# Editing a minibinder against a bacterial lysozyme

The target is a lysozyme from Gammaproteobacteria, possibly one domain of a larger protein. Its partner is an 85-residue helical minibinder.

Target sequence: MQISEKGLAKLKGYEGCSLTSYRCPAGVWTIGYGHTLGVKPGDAITEQQAEQFLLDDLAPVYITIEHNVKVKLTQGQFDALCSFIFNCGAGAFVRSTLLKKLNAGDYNGAANEFMRWNMAGGRILPGLDARRASEKTMFLS

Starting binder: DEEPHFLTERQLNQLYRKLMKIFDAKSKDSAKELAKLMEDYGYLPEDEKYLKKFEKLFKDPNSTKEEVQELFQEFAKTLLKRYSQ

Structure prediction before any mutation:
């Protein structure tokens, strides 16, 4: 199973794109929708190349879903999980109550768990909250 | 609970990419878009100095991406300190 065109368009909107390389706050050379492997100072790419990097970087996300999700997924559920894992990380997903509820067949309970990933430092961050709500809507679609 | 209570590296990279999109657009709405973006990522009233510095860079036609990136690195340190455990 792979991300749909709709899911990919949503993910691109959440991530934002840089067609020239830059150093992230941790000092790692970064390009596109957050791609880091092989990125050098001065690199420039096209939107087509940025999309291809994103699709390549989604392959481990697909593997994470395949190995850890024990229930059937709709396309909307799969797309929402792709966006969530890409943003929050595979480790966080694997340990999540979201995954536990999902594997118990509690799809509505899993959907509600998205909204618990909207905080940092004890505060709800409006950008995270909006993204989680959009991912929840996608999951329930 | 397994929920992280800190801002992730990927989320800071998203903030940077969106901020640079606003800078590159050079639209008359850039100050409004910048303020909204900073609010989305946990901006507080004490961060007003960064908002003003970004606005100054965004208004100046001679500003470079490197100058914006340097200012962002300073702001990102503030966000990491505030929102990391």
């Amino acid at each position: 199973m792979q991300i749909s065109e709709k899911g990919l368009a949503k993910l691109k909107g959440y991530e934002g794109c840089s067609l020239t390389s830059y150093r992230c706050p941790a000092g790692v050379w970064t390009i596109g929708y957050g791609h880091t492997l092989g990125v050098k100072p001065g690199d420039a790419i096209t939107e087509q190349q940025a999309e291809q990097f994103l699709l390549d970087d989604l392959a481990p996300v697909y593997i994470t879903i395949e190995h850890n999700v024990k229930v059937k997924l709709t396309q909307g559920q799969f797309d929402a999980l792709c966006s969530f894992i890409f943003n929050c990380g595979a480790g966080a997903f694997v340990r999540s109550t979201l995954l536990k509820k999902l594997n118990a067949g509690d799809y509505n309970g899993a959907a509600n768990e998205f909204m618990r990933w909207n905080m940092a430092g004890g505060r709800i961050l409006p950008g995270l909250d909006a993204r989680r709500a959009s991912e929840k809507t996608m999951f329930l679609s | 609970d397994e929920e992280p209570h800190f801002l992730t590296e990927r989320q800071l990279n998203q903030l940077y990419r969106k901020l640079m999109k606003i800078f590159d657009a050079k639209s008359k709405d850039s100050a409004k878009e910048l303020a909204k973006l900073m609010e989305d990522y946990g901006y507080l009233p004490e961060d007003e100095k960064y908002l003003k510095k970004f606005e100054k860079l965004f208004k100046d036609p001679n500003s470079t991406k490197e100058e914006v990136q340097e200012l962002f690195q300073e702001f990102a340190k503030t966000l990491l300190k505030r929102y990391s455990q």

The site takes in target residues Tyr14 to Gly27, Tyr33, Phe86 and Asn87, and a largely looped stretch from Arg116 to Leu128. All structures and binding effects here are model predictions, and none has been measured. Each variant is compared with the baseline, the best design so far. Edited residues always belong to the binder.

## p.Tyr16Phe

Problem: Tyr16, in the binder's first helix, rests against target Tyr22. Does its hydroxyl matter?

Solution: The edit is predicted to be neutral and is set aside. Phenylalanine keeps the contact, so the hydroxyl seems dispensable.

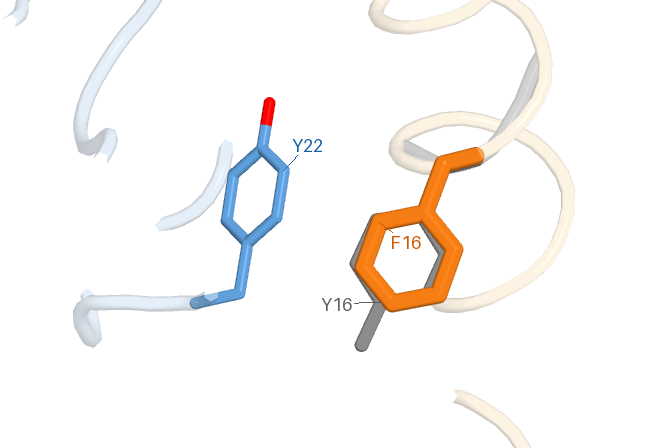
The p.Tyr16Phe edit beside target Tyr22, with the old side chain gray, the new one orange and target residues blue. The close-ups each come from a single predicted structure, whose polar contacts are dashed; only those that persist from model to model count as bonds in the text.

## p.Tyr16Gln

Problem: What if a flexible amide replaces the same ring beside target Tyr22?

Solution: Predicted affinity rises, and this variant becomes the baseline. Gln16 still meets Tyr22 and adds a hydrogen bond to the backbone of target Arg23. That bond, which neither ring makes, plausibly explains the gain.

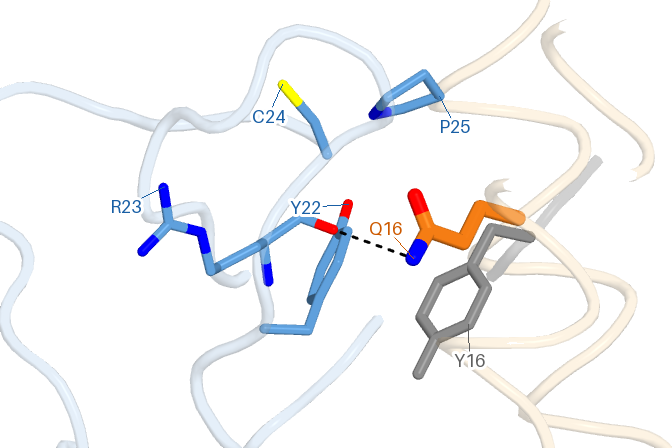
The p.Tyr16Gln edit with target Tyr22 to Pro25.

## p.Phe6Tyr/p.Leu7Met

Problem: In the binder's N-terminal loop, Phe6 grazes target Met119 and Ala120, and Leu7 grazes target Ala120 and Leu125. What do similar side chains do here?

Solution: Predicted binding is about the same, and the baseline stays. Both replacements remain at the fringe, probably too loosely engaged to matter.

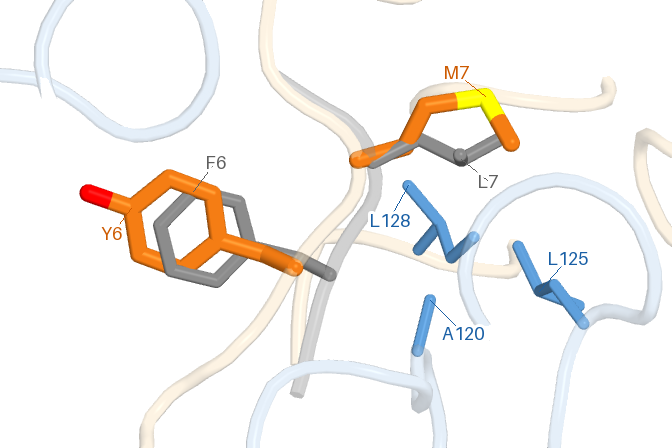
The p.Phe6Tyr/p.Leu7Met edits with target Ala120, Leu125 and Leu128.

## p.Glu3Tyr/p.Ala76Glu

Problem: Loop residue Glu3 lies against target Arg116 and Trp117, forming a salt bridge with the arginine but sitting near the like-charged target Glu113. Ala76, in the fourth helix, touches target Pro25. How does moving the acid fare?

Solution: Computed binding goes down, so both edits are dropped. Tyr3 keeps the packing without the salt bridge. Glu76 still touches Pro25, but binder Phe72 no longer does. A charge beside the nonpolar proline may be costly, though either edit could be responsible.

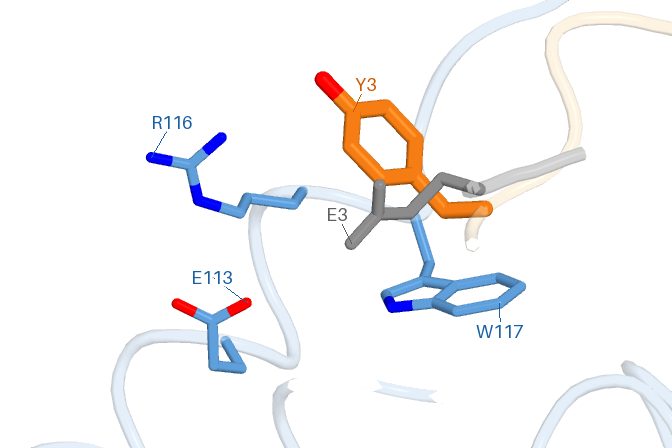
The p.Glu3Tyr edit with target Glu113, Arg116 and Trp117.

## p.Asp40Glu/p.Tyr83Asp

Problem: Asp40, in the second helix, touches target Gly127 and shares a backbone hydrogen bond with it. Tyr83, in the fourth, covers target Ala120, Gly121 and Arg123. What follows from a longer acid at 40 and a short one at 83?

Solution: The variant is predicted to bind more weakly and is discarded. Glu40 retains only the backbone bond, while Asp83 trades the ring's packing for a hydrogen bond to the Gly121 backbone. Lost surface contact at either position is a likely cost.

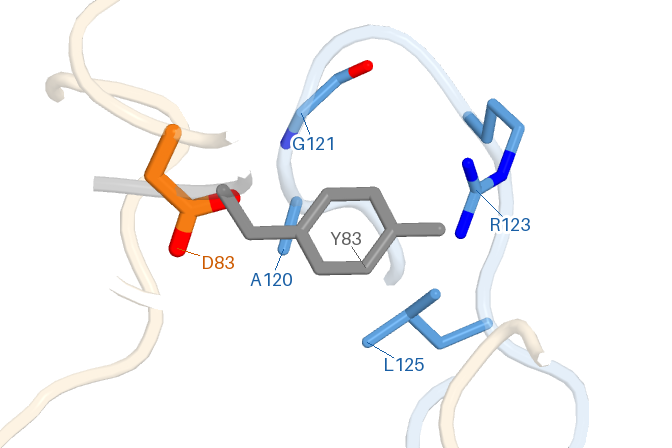
The p.Tyr83Asp edit with target Ala120, Gly121, Arg123 and Leu125.

## p.Leu44Glu

Problem: Loop residue Leu44 just brushes target Arg123. What does an opposite charge do?

Solution: The edit is predicted to be neutral and is not kept. Glu44 forms a salt bridge with Arg123, but the cost of taking both charges out of water may cancel the benefit.

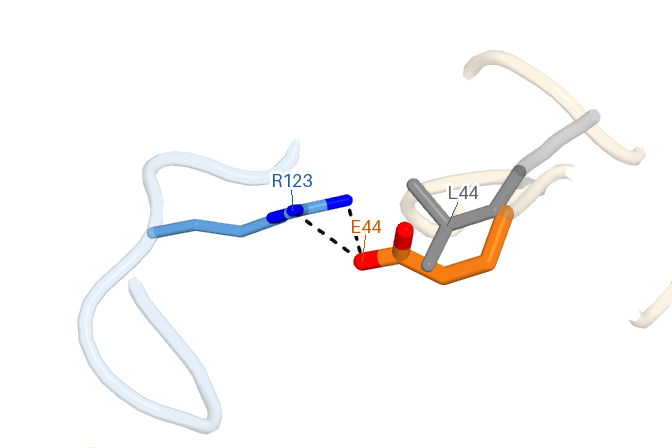
The p.Leu44Glu edit with target Arg123.

## p.Pro4Gly/p.His5Asp

Problem: In the N-terminal loop, Pro4 leans on target Trp117, and His5 makes a backbone hydrogen bond with target Gly121. How do a flexible residue and a short acid compare?

Solution: The pair is predicted to be beneficial and joins the baseline. Gly4 makes only glancing contact, but Asp5 nestles against target Met119 and Ala120 and hydrogen-bonds to the backbone of Ala120, Gly121 and Gly122. Binder Glu3 shifts from target Arg116 to Ser96 and Thr97. Carboxylates suit exposed backbone NH groups, and glycine may let this one reach them, though neither edit is tested alone.

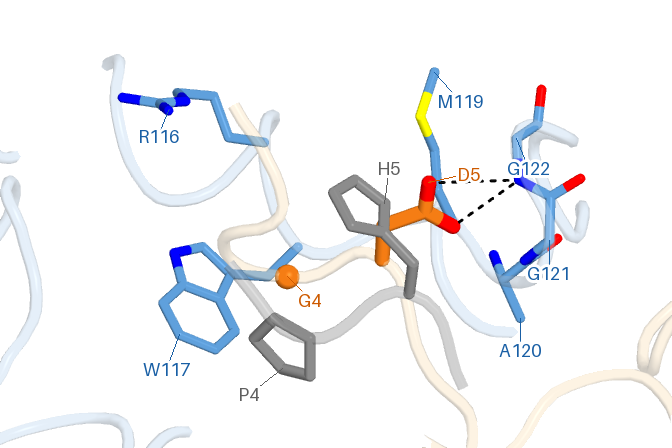
The p.Pro4Gly/p.His5Asp edits with target Arg116, Trp117 and Met119 to Gly122.

## p.Asn13Tyr/p.Arg17Trp

Problem: In the first helix, Asn13 touches target Tyr22 and Cys24 and hydrogen-bonds to the tyrosine. Arg17 forms a salt bridge with target Glu15 and hydrogen-bonds to Tyr22 and the backbone of Glu15, Gly16 and Tyr33. What happens with aromatic rings at both positions?

Solution: Predicted affinity falls sharply, and the baseline stands. Tyr13 touches target Gly34, and Trp17 lies along target Gly16 to Ser18, but neither keeps the polar bonds. Packing apparently cannot replace that network.

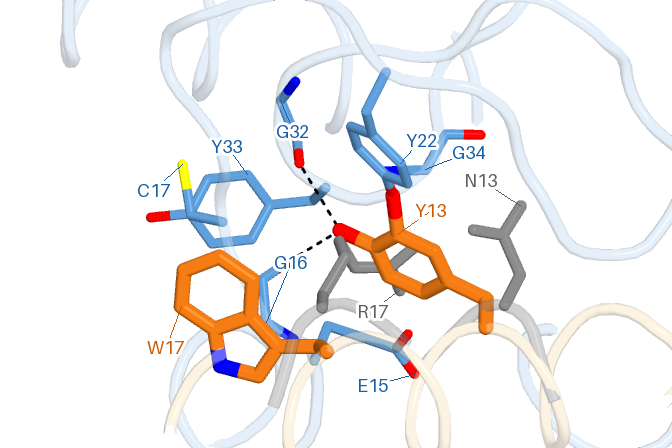
The p.Asn13Tyr/p.Arg17Trp edits with target Glu15 to Cys17, Tyr22 and Gly32 to Gly34.

## p.Gly4Pro/p.Asp5Arg

Problem: Gly4 skims target Arg116 to Met119, while Asp5 bonds to the target backbone from Ala120 to Gly122. What if proline returns, with arginine beside it?

Solution: Predicted binding is much weaker, and the variant is dropped. Pro4 regains target Trp117, but Arg5 makes only a backbone bond to Gly121, as histidine did. The reversal supports the idea that this target loop prefers a short acceptor on a flexible chain.

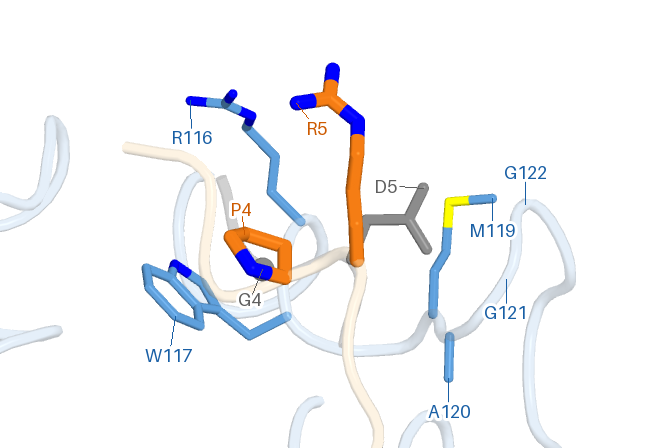
The p.Gly4Pro/p.Asp5Arg edits with target Arg116, Trp117 and Met119 to Gly122.

## p.Glu3Arg/p.Leu12Glu

Problem: Glu3 now touches target Ser96, Thr97 and Trp117 and hydrogen-bonds to Thr97, still near Glu113. Leu12, in the first helix, grazes target Pro25. What comes of reversing one charge and adding another?

Solution: The pair is predicted to be deleterious and is left behind. Arg3 leaves Thr97 and bonds to the backbone of target Arg116, close to its positive charge. Binder Asp5 loses some contacts, while Glu12 stays peripheral. Repulsion may contribute, but so may losing a leucine that could support the binder's fold.

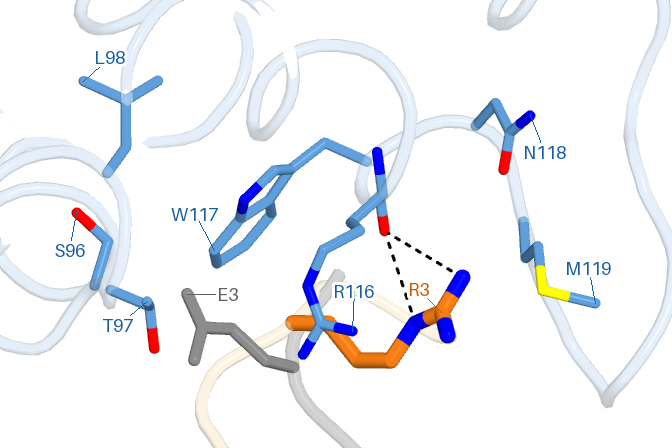
The p.Glu3Arg edit with target Ser96 to Leu98 and Arg116 to Met119.

## p.Glu9Ile/p.Gln16Pro

Problem: In the first helix, Glu9 scarcely reaches target Ala26, while Gln16 meets target Tyr22 and bonds to the Arg23 backbone. How do nonpolar replacements fare?

Solution: Computed binding goes down steeply, so neither is kept. Ile9 settles against Ala26, and Pro16 touches Tyr22 without the Arg23 bond. The earlier rings lacked that bond too, so a loss this large may also reflect proline distorting the helix. Binder Arg17 does lose its bond to target Tyr33, although Ile9 could share the blame.

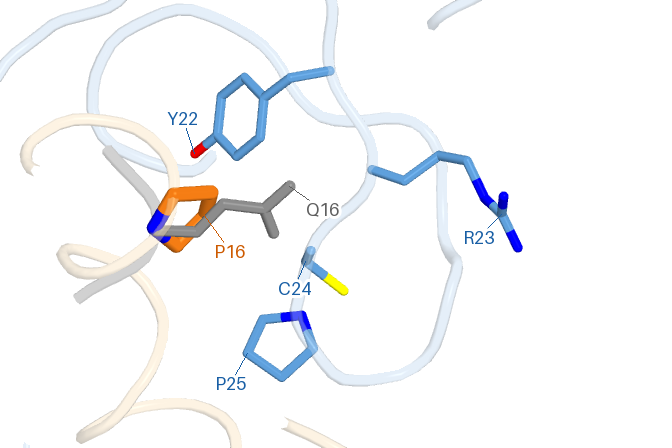
The p.Gln16Pro edit with target Tyr22 to Pro25.

## p.Gln73Phe

Problem: Gln73, in the fourth helix, touches target Pro25 and hydrogen-bonds to the backbone of target Arg23 and Cys24. What does a ring do instead?

Solution: Predicted affinity holds level, and glutamine stays. Phe73 lies across the same target residues, so added packing seems to offset the lost bonds.

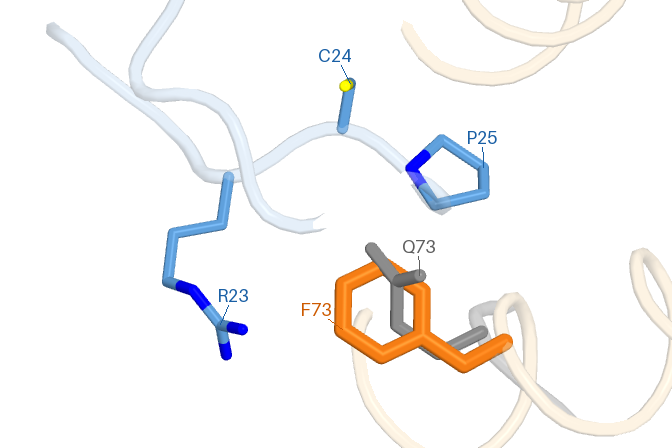
The p.Gln73Phe edit with target Arg23, Cys24 and Pro25.

## p.Glu3Lys

Problem: Glu3 bonds to target Thr97 and touches Ser96 and Trp117, near Glu113. What does lysine alone do?

Solution: The edit is predicted to be neutral and is not adopted. Lys3 moves to target Arg116, and binder Gly4 gains a backbone bond there. The tail seems able to rearrange, so neither losing Thr97 nor adding positive charge fully explains the p.Glu3Arg/p.Leu12Glu result.

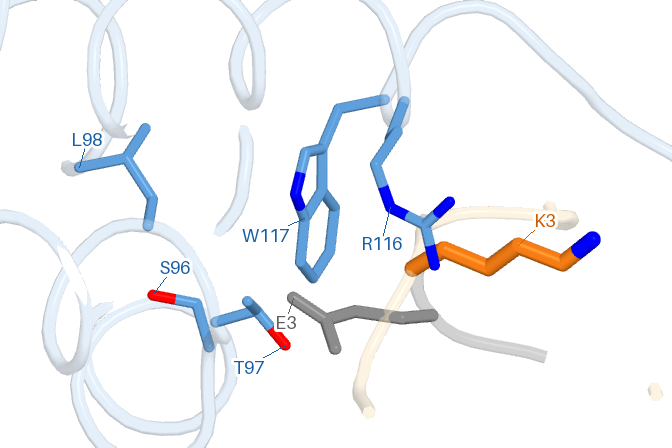
The p.Glu3Lys edit with target Ser96 to Leu98, Arg116 and Trp117.

## p.Leu44Tyr/p.Phe72Leu

Problem: Leu44 now rests on target Arg123, and Phe72, in the fourth helix, on target Pro25. What if the first gains a ring and the second loses one?

Solution: The variant is predicted to bind far more weakly and is discarded. Tyr44 still meets Arg123, while Leu72 has no lasting target contact. Aromatic rings pair well with proline, so that loss may matter, but the contacts hardly explain so large a drop.

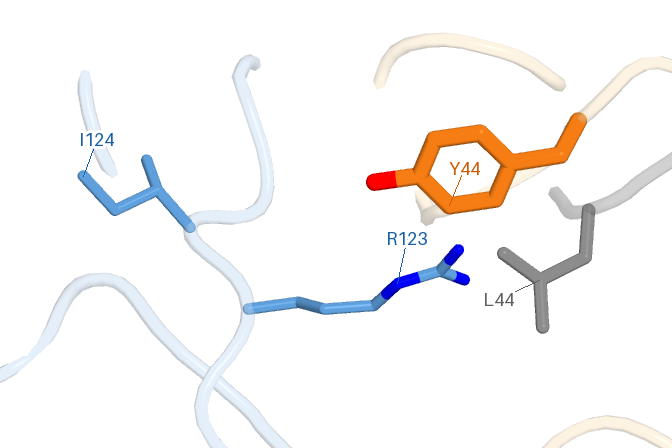
The p.Leu44Tyr edit with target Arg123 and Ile124.

## p.Glu3Ala/p.Arg17Gln

Problem: Glu3 bonds to target Thr97, and Arg17 engages target Glu15, Tyr22 and nearby backbone. What happens when both are shorter and uncharged?

Solution: Predicted binding is weaker, and the baseline is unchanged. Ala3 touches target Arg116, while Gln17 keeps only its contacts with Tyr22. Since position 3 tolerates lysine, the missing arginine network is the likelier cause.

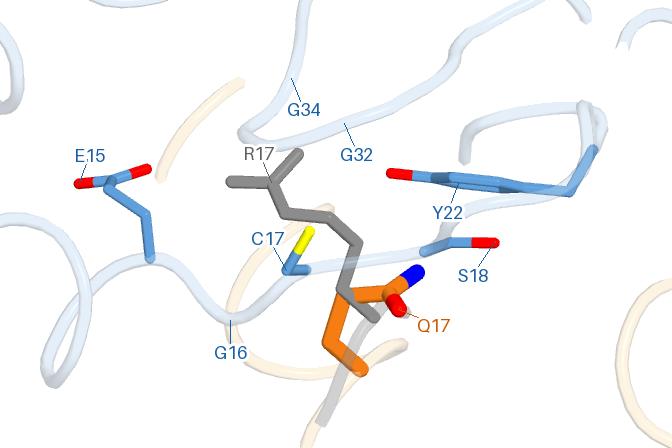
The p.Arg17Gln edit with target Glu15 to Ser18, Tyr22, Gly32 and Gly34.

## p.Gln14Ala/p.Gln69Asn

Problem: Gln14, in the first helix, touches target Glu15 and hydrogen-bonds to target Asn87, Arg131 and the Tyr14 backbone. Gln69, in the fourth, grazes target Tyr22. What does shortening both do?

Solution: Predicted affinity rises, giving a new baseline. Ala14 keeps only the Glu15 contact, and Asn69 remains marginal. Elsewhere, binder Met20 reaches target Tyr22, and binder Lys65 bonds to target Thr20. Alanine may stabilize the helix or let it sit closer, but the edited residues' contacts do not explain the gain.

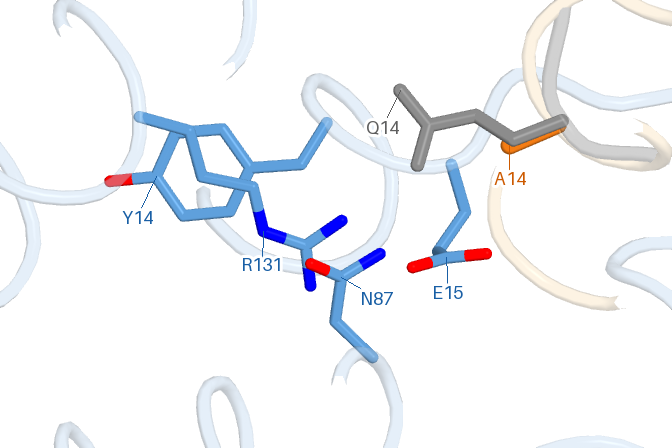
The p.Gln14Ala edit with target Tyr14, Glu15, Asn87 and Arg131.

## p.Met20Leu

Problem: Met20, in the first helix, lies against target Tyr22. Does a branched side chain change anything?

Solution: Computed binding is essentially unchanged, so methionine remains. Leu20 appears to offer an equivalent nonpolar surface. Binder Phe72 loses target Pro25 without evident penalty, which cautions against blaming that contact for earlier losses.

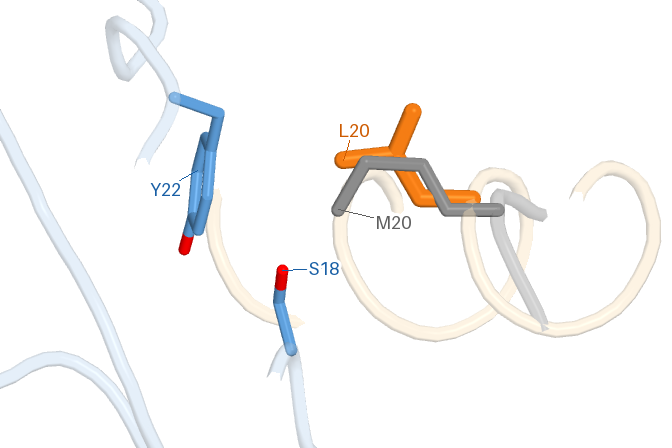
The p.Met20Leu edit with target Ser18 and Tyr22.

## p.Lys65Arg/p.Gln73Leu

Problem: In the fourth helix, Lys65 hydrogen-bonds to target Thr20, and Gln73 touches target Pro25 and bonds to the Arg23 and Cys24 backbone. How do arginine and leucine compare?

Solution: The pair is predicted to be neutral and is set aside. Arg65 bonds to target Ser18 as well as Thr20, while Leu73 keeps only the Pro25 contact. A gain and a loss may cancel.

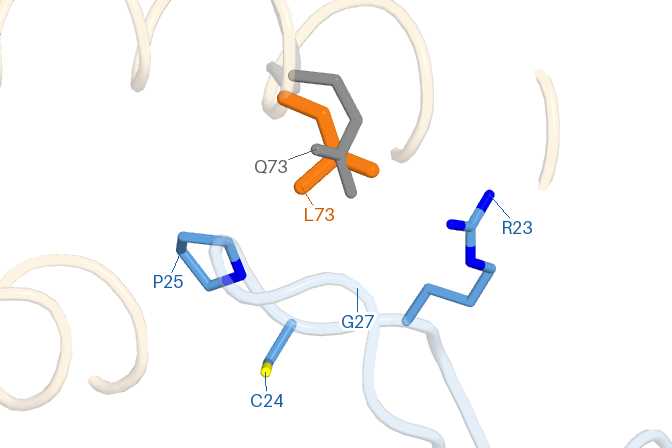
The p.Gln73Leu edit with target Arg23 to Pro25 and Gly27.

## p.Lys65Arg/p.Ser84Gly

Problem: Lys65 bonds to target Thr20, while Ser84, near the binder's C terminus, has no stable target contact. What does arginine do when paired with glycine there?

Solution: The variant is predicted to bind more tightly and becomes the baseline. Arg65 hydrogen-bonds to target Ser18, Thr20 and the Ser21 backbone, while Gly84 stays clear. Arginine's broad donor group plausibly suits this polar patch with Gln73 retained, though an indirect effect of glycine cannot be excluded.

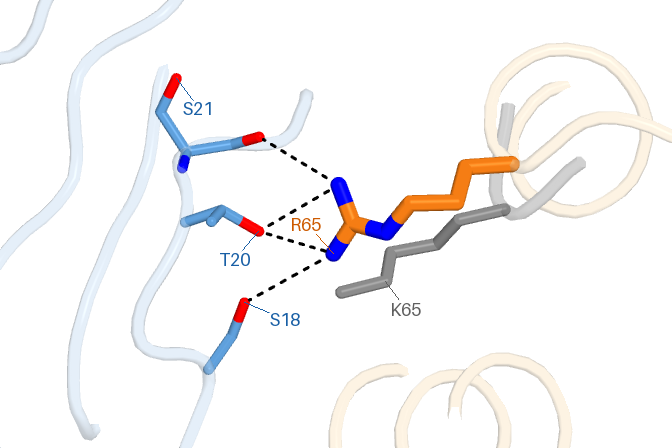
The p.Lys65Arg edit with target Ser18, Thr20 and Ser21.

## What this target wants from a binder

The best design overall carries p.Pro4Gly/p.His5Asp/p.Gln14Ala/p.Tyr16Gln/p.Lys65Arg/p.Gln69Asn/p.Ser84Gly. Its predicted binding is far stronger than that of the starting binder, and its interface is modelled with confidence.

Final binder: DEEGDFLTERQLNALQRKLMKIFDAKSKDSAKELAKLMEDYGYLPEDEKYLKKFEKLFKDPNSTREEVNELFQEFAKTLLKRYGQ

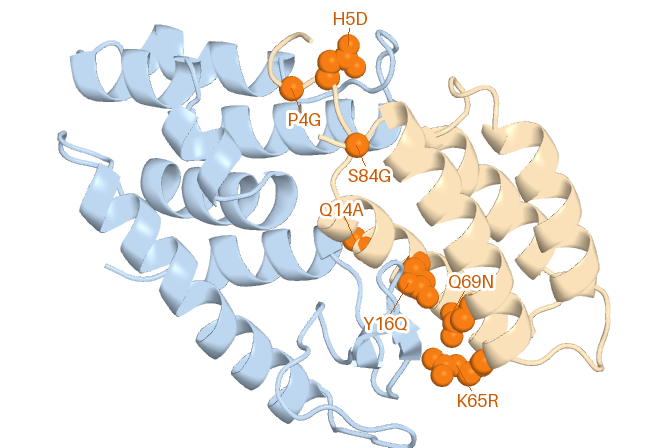
The final complex, with the target pale blue, the binder pale orange and side chains that differ from the start as orange spheres.

The predictions favor polar side chains that reach the target's exposed backbone. In the binder's first helix, these are Arg17, which also pairs with target Glu15, and Gln16, which bonds to target Arg23. Asn13 and a nonpolar residue at 20 join them around target Tyr22, with a small alanine at 14. Binder Asp5, following a flexible Gly4, suits target Ala120 to Gly122, and binder Arg65 suits target Ser18 to Ser21. Rings at binder positions 72 and 83 appear worth keeping, although the evidence comes from paired edits.

Binder positions 6, 7 and 73 tolerate the replacements tried, as 3 tolerates lysine and 44 glutamate, all without predicted gain. The predictions disfavor variants that put bulky rings at 13 and 17, shorten Arg17, place proline within the first helix, or combine proline at 4 with arginine at 5.